Substitutions in a minibinder against TFB5

The target is general transcription and DNA repair factor IIH subunit TFB5.

Target sequence: MVNVHKGVLVECDPAMKQFLLYLDETMALGKKFILKDLDDTHVFILVEVVQTLQERVGKLIDQNSFTITQK

Starting binder sequence: MSKKKKKGGPYMKIRPPSEITEEELEHLADILEVASRYAKRISSPEALEIVEEIHEEARKYFSGAQGISEAFLKSLESKLEEVKKLAEKKQ

This is the structural model for those sequences.
């Protein structure tokens, strides 16, 4: 048996990439969540933190006047 | 399609989930890290193009567009060896 990770690819701009790296480095979500840093605009992260990350990014966007791209 | 989101705000797009074994992740991560390290140290356009190919193929897997296999990893390793040879020739 081998261990299997479930993850998601995150596409983002470099500013968001630095924010994600900051959250990972400081363990702001409670643990390290980046499985692999792929390039300046892509990172592979644990699927289990996706919801928490989206909530945290939403709060930050409100505080910093970011534009939400979902729209 | 609108590009009006340019107002300098960061964005984040979550792609569909994919699965990778610990062994495969470590192998792929090592290939990507070594390739990136060589790219930073060399100025060979040929080697840099191969490094970009490695990253592009890895992104196809992580986005769920392609499954991972031993053949896939061996192909990436072969490209990495080509990069190493080019770096050694230039030194």

The structures and the effects on binding all come from prediction, so they are presumably reasonable guesses, but none has been measured.

Problem. The template, meaning the best design so far, is at first the starting binder. Its His55, in the second helix, makes no lasting contact with the target. What does tryptophan in place of His55 do?

Solution. Predicted binding is stronger, and this variant becomes the template. Trp55 lies against the target's Leu38, Asp39 and His42, while binder Ile14 loses contact with target Val10. The larger ring may help by covering more surface, though a shift in the overall fit could also contribute.

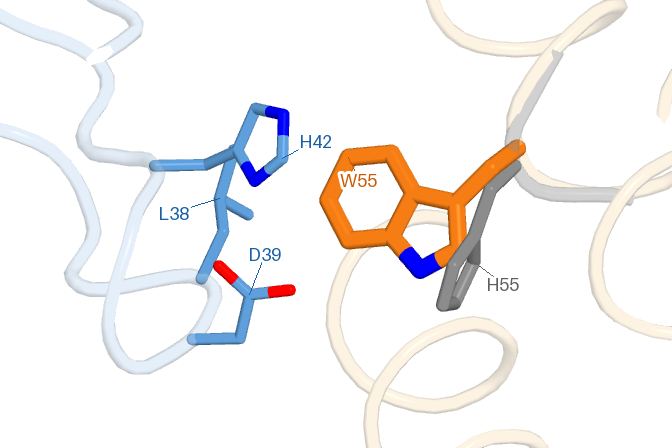
Tryptophan (orange) in place of His55 (gray) near target Leu38, Asp39 and His42 (blue), with the old binder laid onto the new pose. These views use one predicted model apiece and draw its polar contacts as dashes; a bond that most other predictions lack is treated as absent in the text.

Problem. Pro10, in a binder loop, rests against target Met16. How does a variant with alanine in place of Pro10 fare?

Solution. Computed binding hardly moves, so the template stays. Alanine touches Met16 too, which suggests that this contact does not need proline's rigid ring.

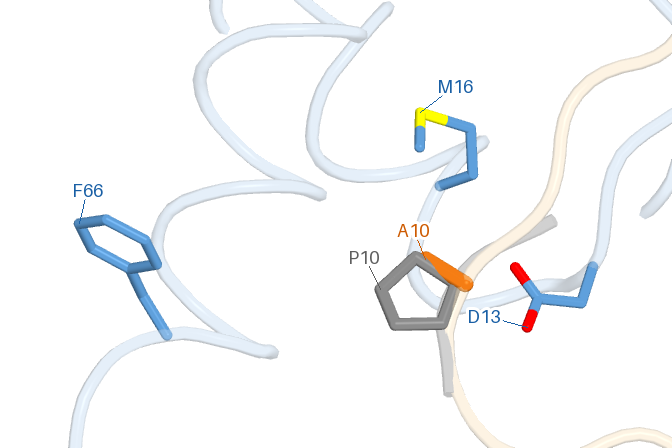
Alanine in place of Pro10, with target Asp13, Met16 and Phe66.

Problem. The neighboring binder residue, Gly9, only grazes target Asp13. What happens with serine in place of Gly9?

Solution. Predicted affinity is about the same, and serine is not kept. It finds no stable partner, and binder Tyr11 loses its contact with target Cys12 and its backbone hydrogen bond to Asp13. This stretch seems able to rearrange at little cost.

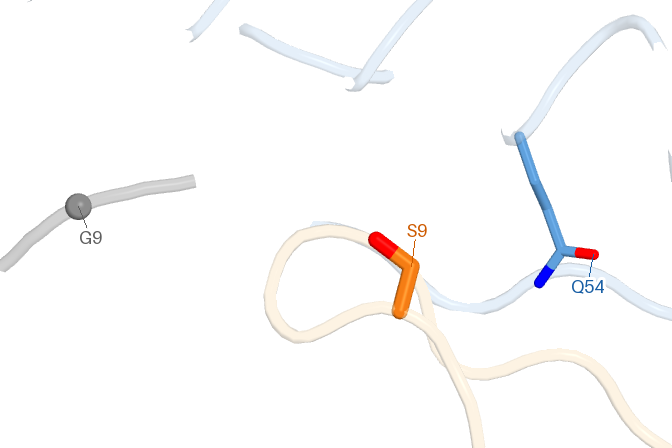
Serine in place of Gly9, with target Gln54.

Problem. Binder Arg15 lies against target Leu9, shares a backbone hydrogen bond with it, and forms a salt bridge with target Glu11. What is the effect of tyrosine in place of Arg15?

Solution. Computed binding goes up, making this the new template. Tyr15 keeps both interactions with Leu9 and hydrogen-bonds to Glu11, and binder Met12 gains contact with target Cys12. An aromatic ring may cover the nonpolar leucine better than a flexible, charged chain does.

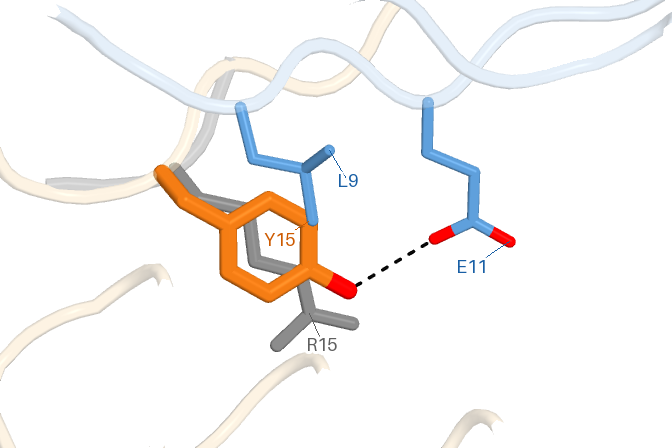
Tyrosine in place of Arg15, with target Leu9 and Glu11.

Problem. In this template, binder Pro10 just brushes target Asp13. Does glycine in place of Pro10 change anything?

Solution. Predicted binding is essentially unchanged, and proline stays. Gly10 makes a backbone hydrogen bond to Asp13, but any benefit may be offset by the cost of ordering a more flexible loop.

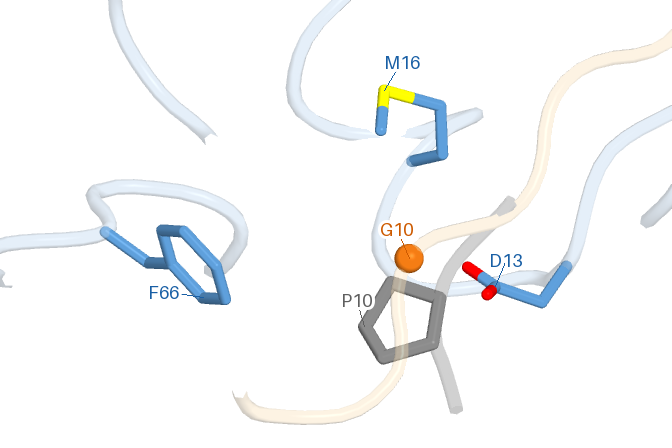
Glycine in place of Pro10, with target Asp13, Met16 and Phe66.

Problem. Ile20, in the binder's second strand, pairs its backbone with target His5 and leans on target Phe44. What comes of tyrosine in place of Ile20?

Solution. The variant matches the template in predicted affinity and is set aside. Tyr20 keeps the old interactions and also lies against target His5, Lys6, Gly7 and Leu35. Losses elsewhere may cancel this gain, among them the backbone bond from binder Glu22 to target Asn3 and the salt bridge from binder Lys40 to target Asp40.

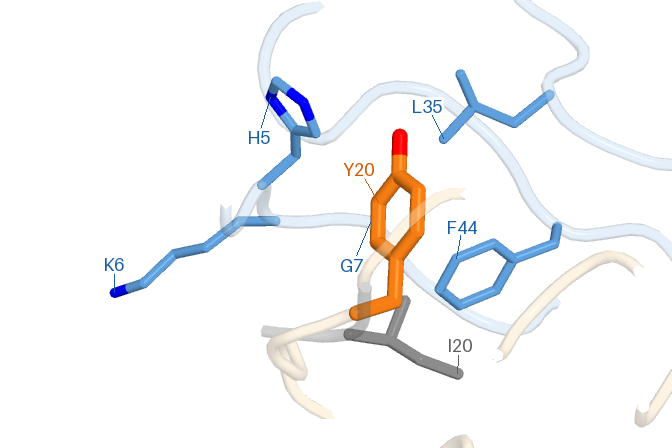
Tyrosine in place of Ile20, with target His5, Lys6, Gly7, Leu35 and Phe44.

Problem. Binder Trp55 now touches target Leu9, Leu38, Asp39 and His42, and hydrogen-bonds to Asp39. How does tyrosine in place of Trp55 compare?

Solution. Computed binding holds roughly level, and tryptophan is retained. Yet Tyr55 has no persistent contact with the target. Tryptophan's contacts therefore seem dispensable in this template, and may not be the whole reason for its earlier gain.

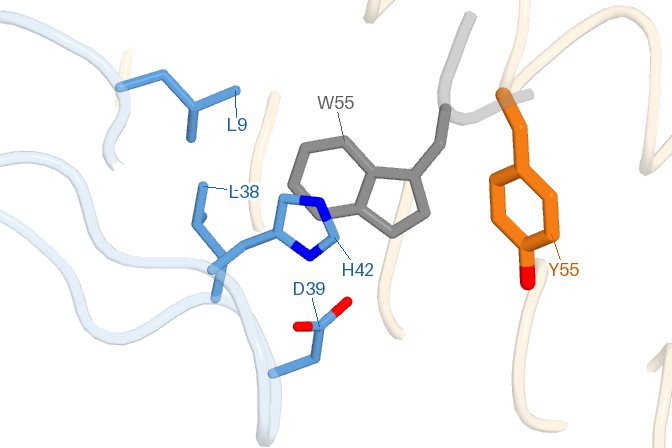
Tyrosine in place of Trp55, with target Leu9, Leu38, Asp39 and His42.

Problem. In the same binder helix, Arg59 touches target Leu9 and hydrogen-bonds to His42, while Phe62 sits against target Leu9, Leu38 and Phe44. What follows from glutamine in place of Arg59 together with leucine in place of Phe62?

Solution. There is little difference in predicted binding, and neither substitution is kept. Gln59 still touches Leu9, and Leu62 still meets Leu9 and Phe44, but the links to His42 and Leu38 are gone. The remaining nonpolar contact may suffice, although the separate effects are unknown.

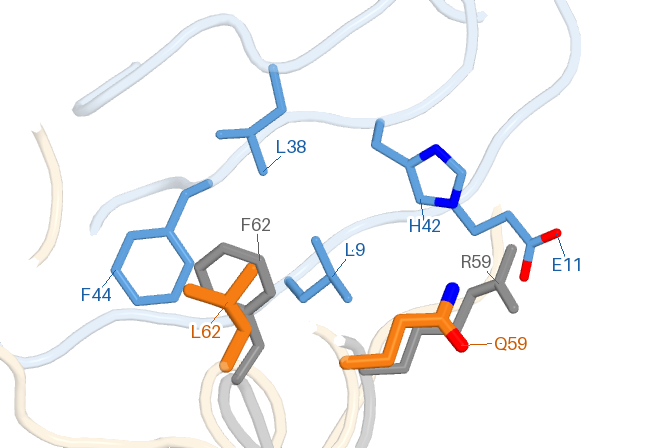
Glutamine in place of Arg59 and leucine in place of Phe62, with target Leu9, Glu11, Leu38, His42 and Phe44.

Problem. Glu19, in the binder's second strand, lies across target Val4 and Lys6. What does leucine in place of Glu19 do?

Solution. Predicted affinity stays much as it was, and so does the template. Leucine touches the same residues, so the glutamate's charge probably matters little here despite the nearby lysine.

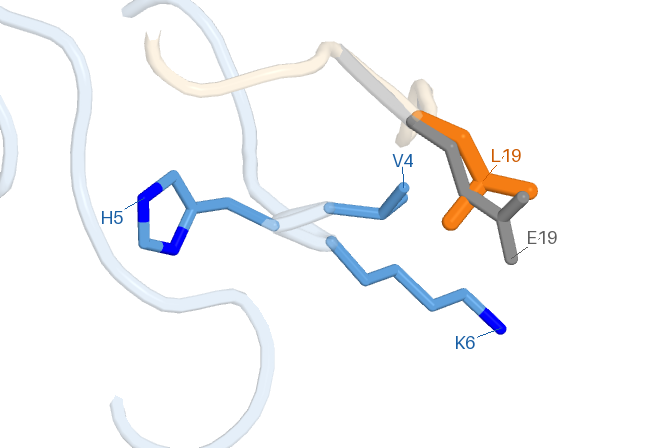
Leucine in place of Glu19, with target Val4, His5 and Lys6.

Problem. Binder Trp55 still contacts target Leu9, Leu38, Asp39 and His42. What happens with serine in place of Trp55?

Solution. Computed binding is again about level, and tryptophan stays. Ser55 scarcely reaches Asp39, while binder Arg59 picks up contact with target Glu11. Like the tyrosine variant, this suggests that the interface can do without a large ring here.

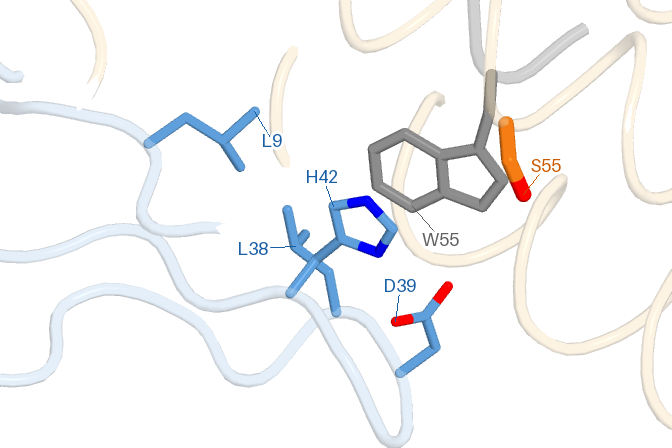
Serine in place of Trp55, with target Leu9, Leu38, Asp39 and His42.

Problem. Met1, at the tip of the binder's tail, has no regular partner on the target. How does leucine in place of Met1 fare?

Solution. No real change appears in predicted binding, and the variant is dropped. Leucine finds no partner either, presumably because this end lies outside the interface.

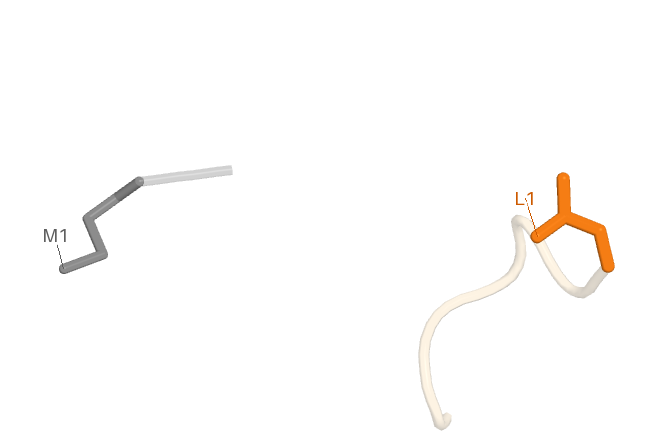
Leucine in place of Met1, with no target residue close enough to draw.

Problem. Binder Lys5, further along the tail, also lacks a lasting target contact. What is the effect of alanine in place of Lys5?

Solution. Predicted affinity is similar, leaving the template as it is. Ala5 stays clear of the target, so this charge seems unimportant. Elsewhere, binder Pro17 comes to rest on target Val47.

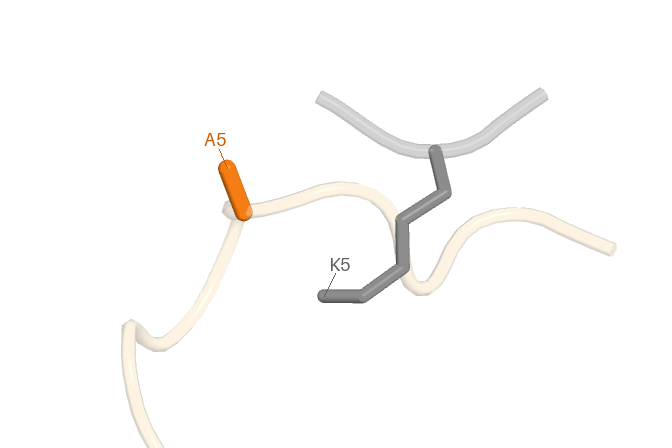
Alanine in place of Lys5, with no target residue close enough to draw.

Problem. Ser18 opens the binder's second strand and shares a backbone hydrogen bond with target Gly7. What comes of phenylalanine in place of Ser18?

Solution. Computed binding neither rises nor falls appreciably, and phenylalanine is not adopted. The backbone bond survives and binder Pro17 again meets target Val47, but the ring gains no contact, which probably leaves its bulk unused.

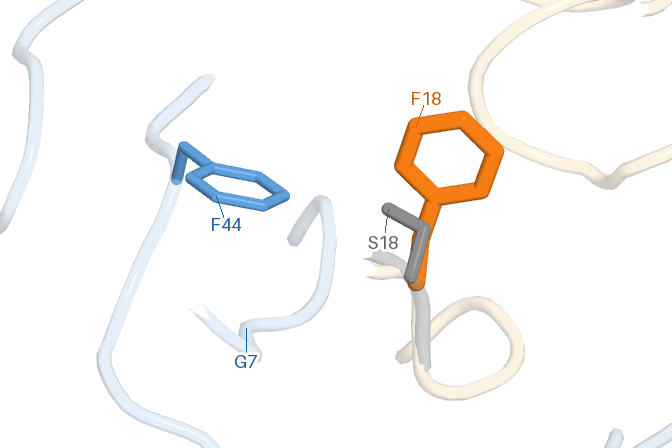
Phenylalanine in place of Ser18, with target Gly7 and Phe44.

Problem. Binder Ser18 still meets target Gly7 through its backbone. What comes of alanine in place of Ser18?

Solution. Predicted affinity is higher, and the variant takes over as template. Ala18 keeps the same backbone bond. Binder Pro17 gains contact with target Val47, as it also does in variants that bring no benefit. Meanwhile binder Glu19, Lys40 and Trp55 lose, respectively, the contact with target Val4, the salt bridge to Asp40 and the hydrogen bond to Asp39. These changes do not explain the improvement.

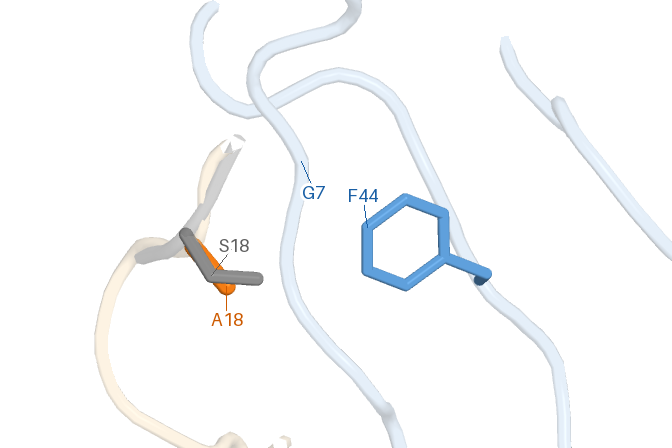
Alanine in place of Ser18, with target Gly7 and Phe44.

Problem. Binder Ile20 continues to pair with target His5 and to touch Phe44. How does valine in place of Ile20 compare?

Solution. Predicted binding is weaker, so isoleucine stays. Val20 keeps both interactions, but binder Tyr11 loses its backbone bond to target Asp13 and binder Pro17 leaves target Val47, while binder Met12 and Trp55 gain contacts. Since the larger tyrosine is tolerated in an earlier template, valine may be too short to fill the space beside Phe44.

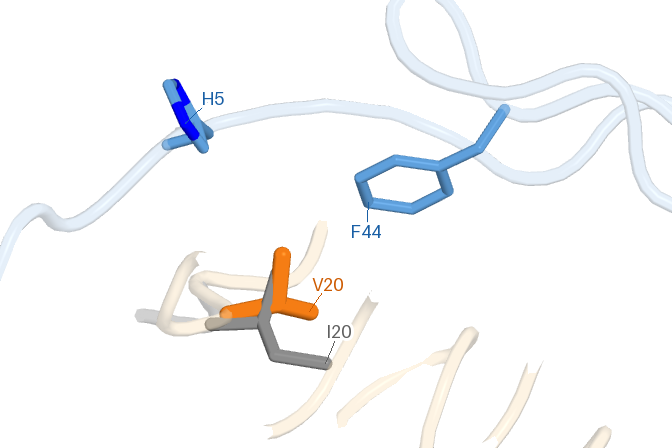
Valine in place of Ile20, with target His5 and Phe44.

Problem. Thr21 ends the binder's second strand and touches target Val2. What happens with glutamate in place of Thr21?

Solution. Computed binding goes down, and the template keeps threonine. Glu21 still touches Val2, and binder Glu22 even gains contact with target Asn3 and His5, so lost contacts are not the evident cause. Threonine's branched side chain may suit the strand better, or a charge may sit poorly beside valine.

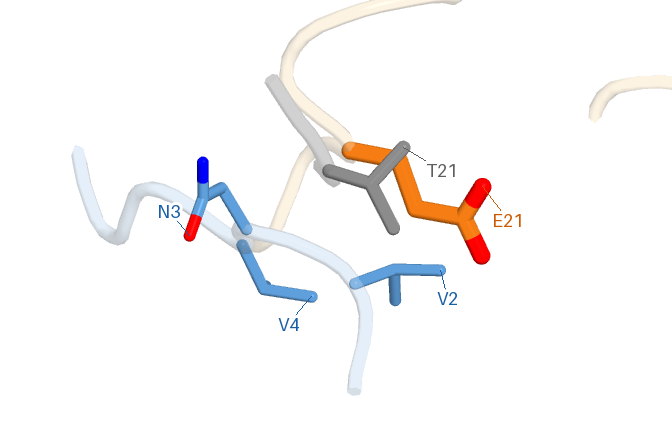
Glutamate in place of Thr21, with target Val2, Asn3 and Val4.

Problem. Binder Pro10 rests on target Met16 in the current template. What does asparagine in place of Pro10 do?

Solution. Predicted affinity barely shifts, and proline remains. Asn10 also touches Met16, and binder Met12 gains contact with target Leu20. Together with the alanine and glycine variants, this points to a tolerant loop position.

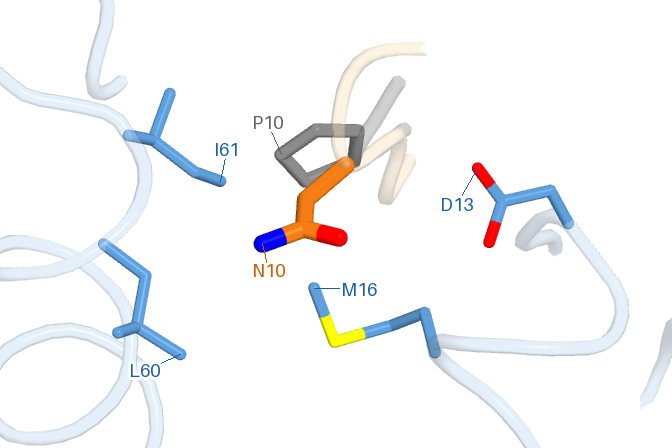
Asparagine in place of Pro10, with target Asp13, Met16, Leu60 and Ile61.

Problem. Neither Glu33 in the binder's first helix nor Glu77 in its third makes a sustained target contact. What follows from arginine in place of Glu33 together with glutamine in place of Glu77?

Solution. Predicted binding is stronger, and both substitutions enter the template. Arg33 hydrogen-bonds to the backbone of target Asp37 and lies against Leu38, despite coming close to the like charge of Lys36. Gln77 makes no lasting contact. Binder Ser36 gains a hydrogen bond to target Asp39, the salt bridge from binder Lys40 to target Asp40 returns, and binder Phe62 leaves Leu38. Arginine's reach may help, as may removing negative charge from a binder that faces several aspartates, but neither substitution is tested alone.

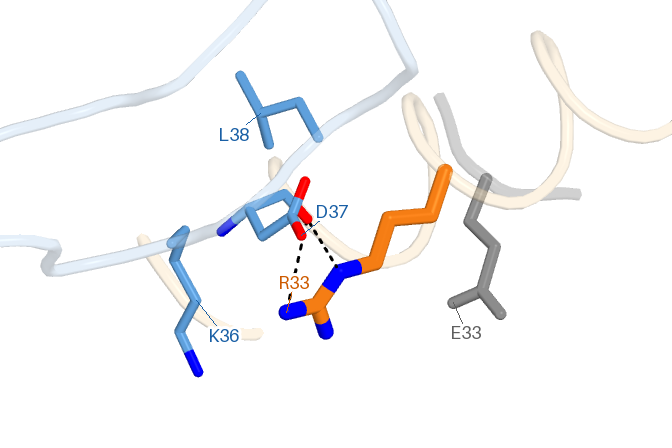
Arginine in place of Glu33, with target Lys36, Asp37 and Leu38.

This variant is the best overall. It carries Tyr15, Ala18, Arg33, Trp55 and Gln77, its interface is modelled with confidence, and its predicted binding is far stronger than the starting binder's.

Final binder sequence: MSKKKKKGGPYMKIYPPAEITEEELEHLADILRVASRYAKRISSPEALEIVEEIWEEARKYFSGAQGISEAFLKSLQSKLEEVKKLAEKKQ

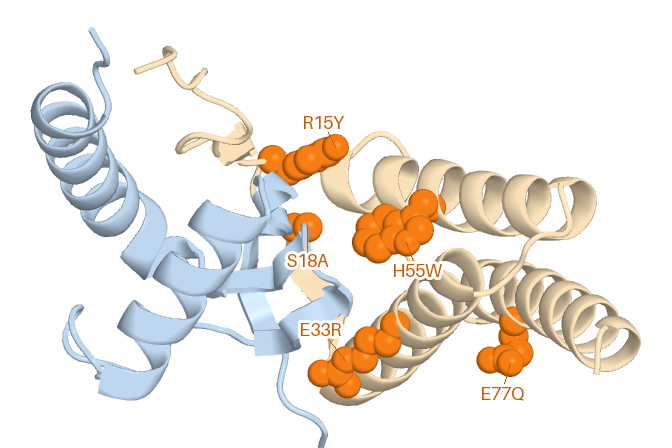
The final complex, with the target pale blue, the binder pale orange and the substituted side chains as orange spheres.

The predictions favor a binder that pairs its backbone along the target's first strand: binder positions 11, 13, 15, 18, 20 and 22 hydrogen-bond to target Asp13, Glu11, Leu9, Gly7, His5 and Asn3. Nonpolar side chains flank this pairing. Binder Met12 and Ile14, never varied here, cover a surface that includes target Val8, Val10, Met16, Leu20, Val50, Leu53 and Val57, while binder Ile20, Leu25 and Phe62 gather around target Phe44.

Along this stretch, the predictions prefer tyrosine to arginine at 15, alanine at 18, a side chain at least as large as isoleucine at 20, and threonine at 21. Near the target's Asp37 to Asp40, they favor polar and positive partners such as binder Ser36, Lys40 and Arg33, the last supported only in combination with Gln77. Tryptophan at 55 is preferred to histidine, though tyrosine and serine do about as well in a later template. The tested tail and loop positions 1, 5, 9 and 10, and strand position 19, offer little. The substitutions to avoid are valine at 20 and glutamate at 21, both of which lower predicted affinity.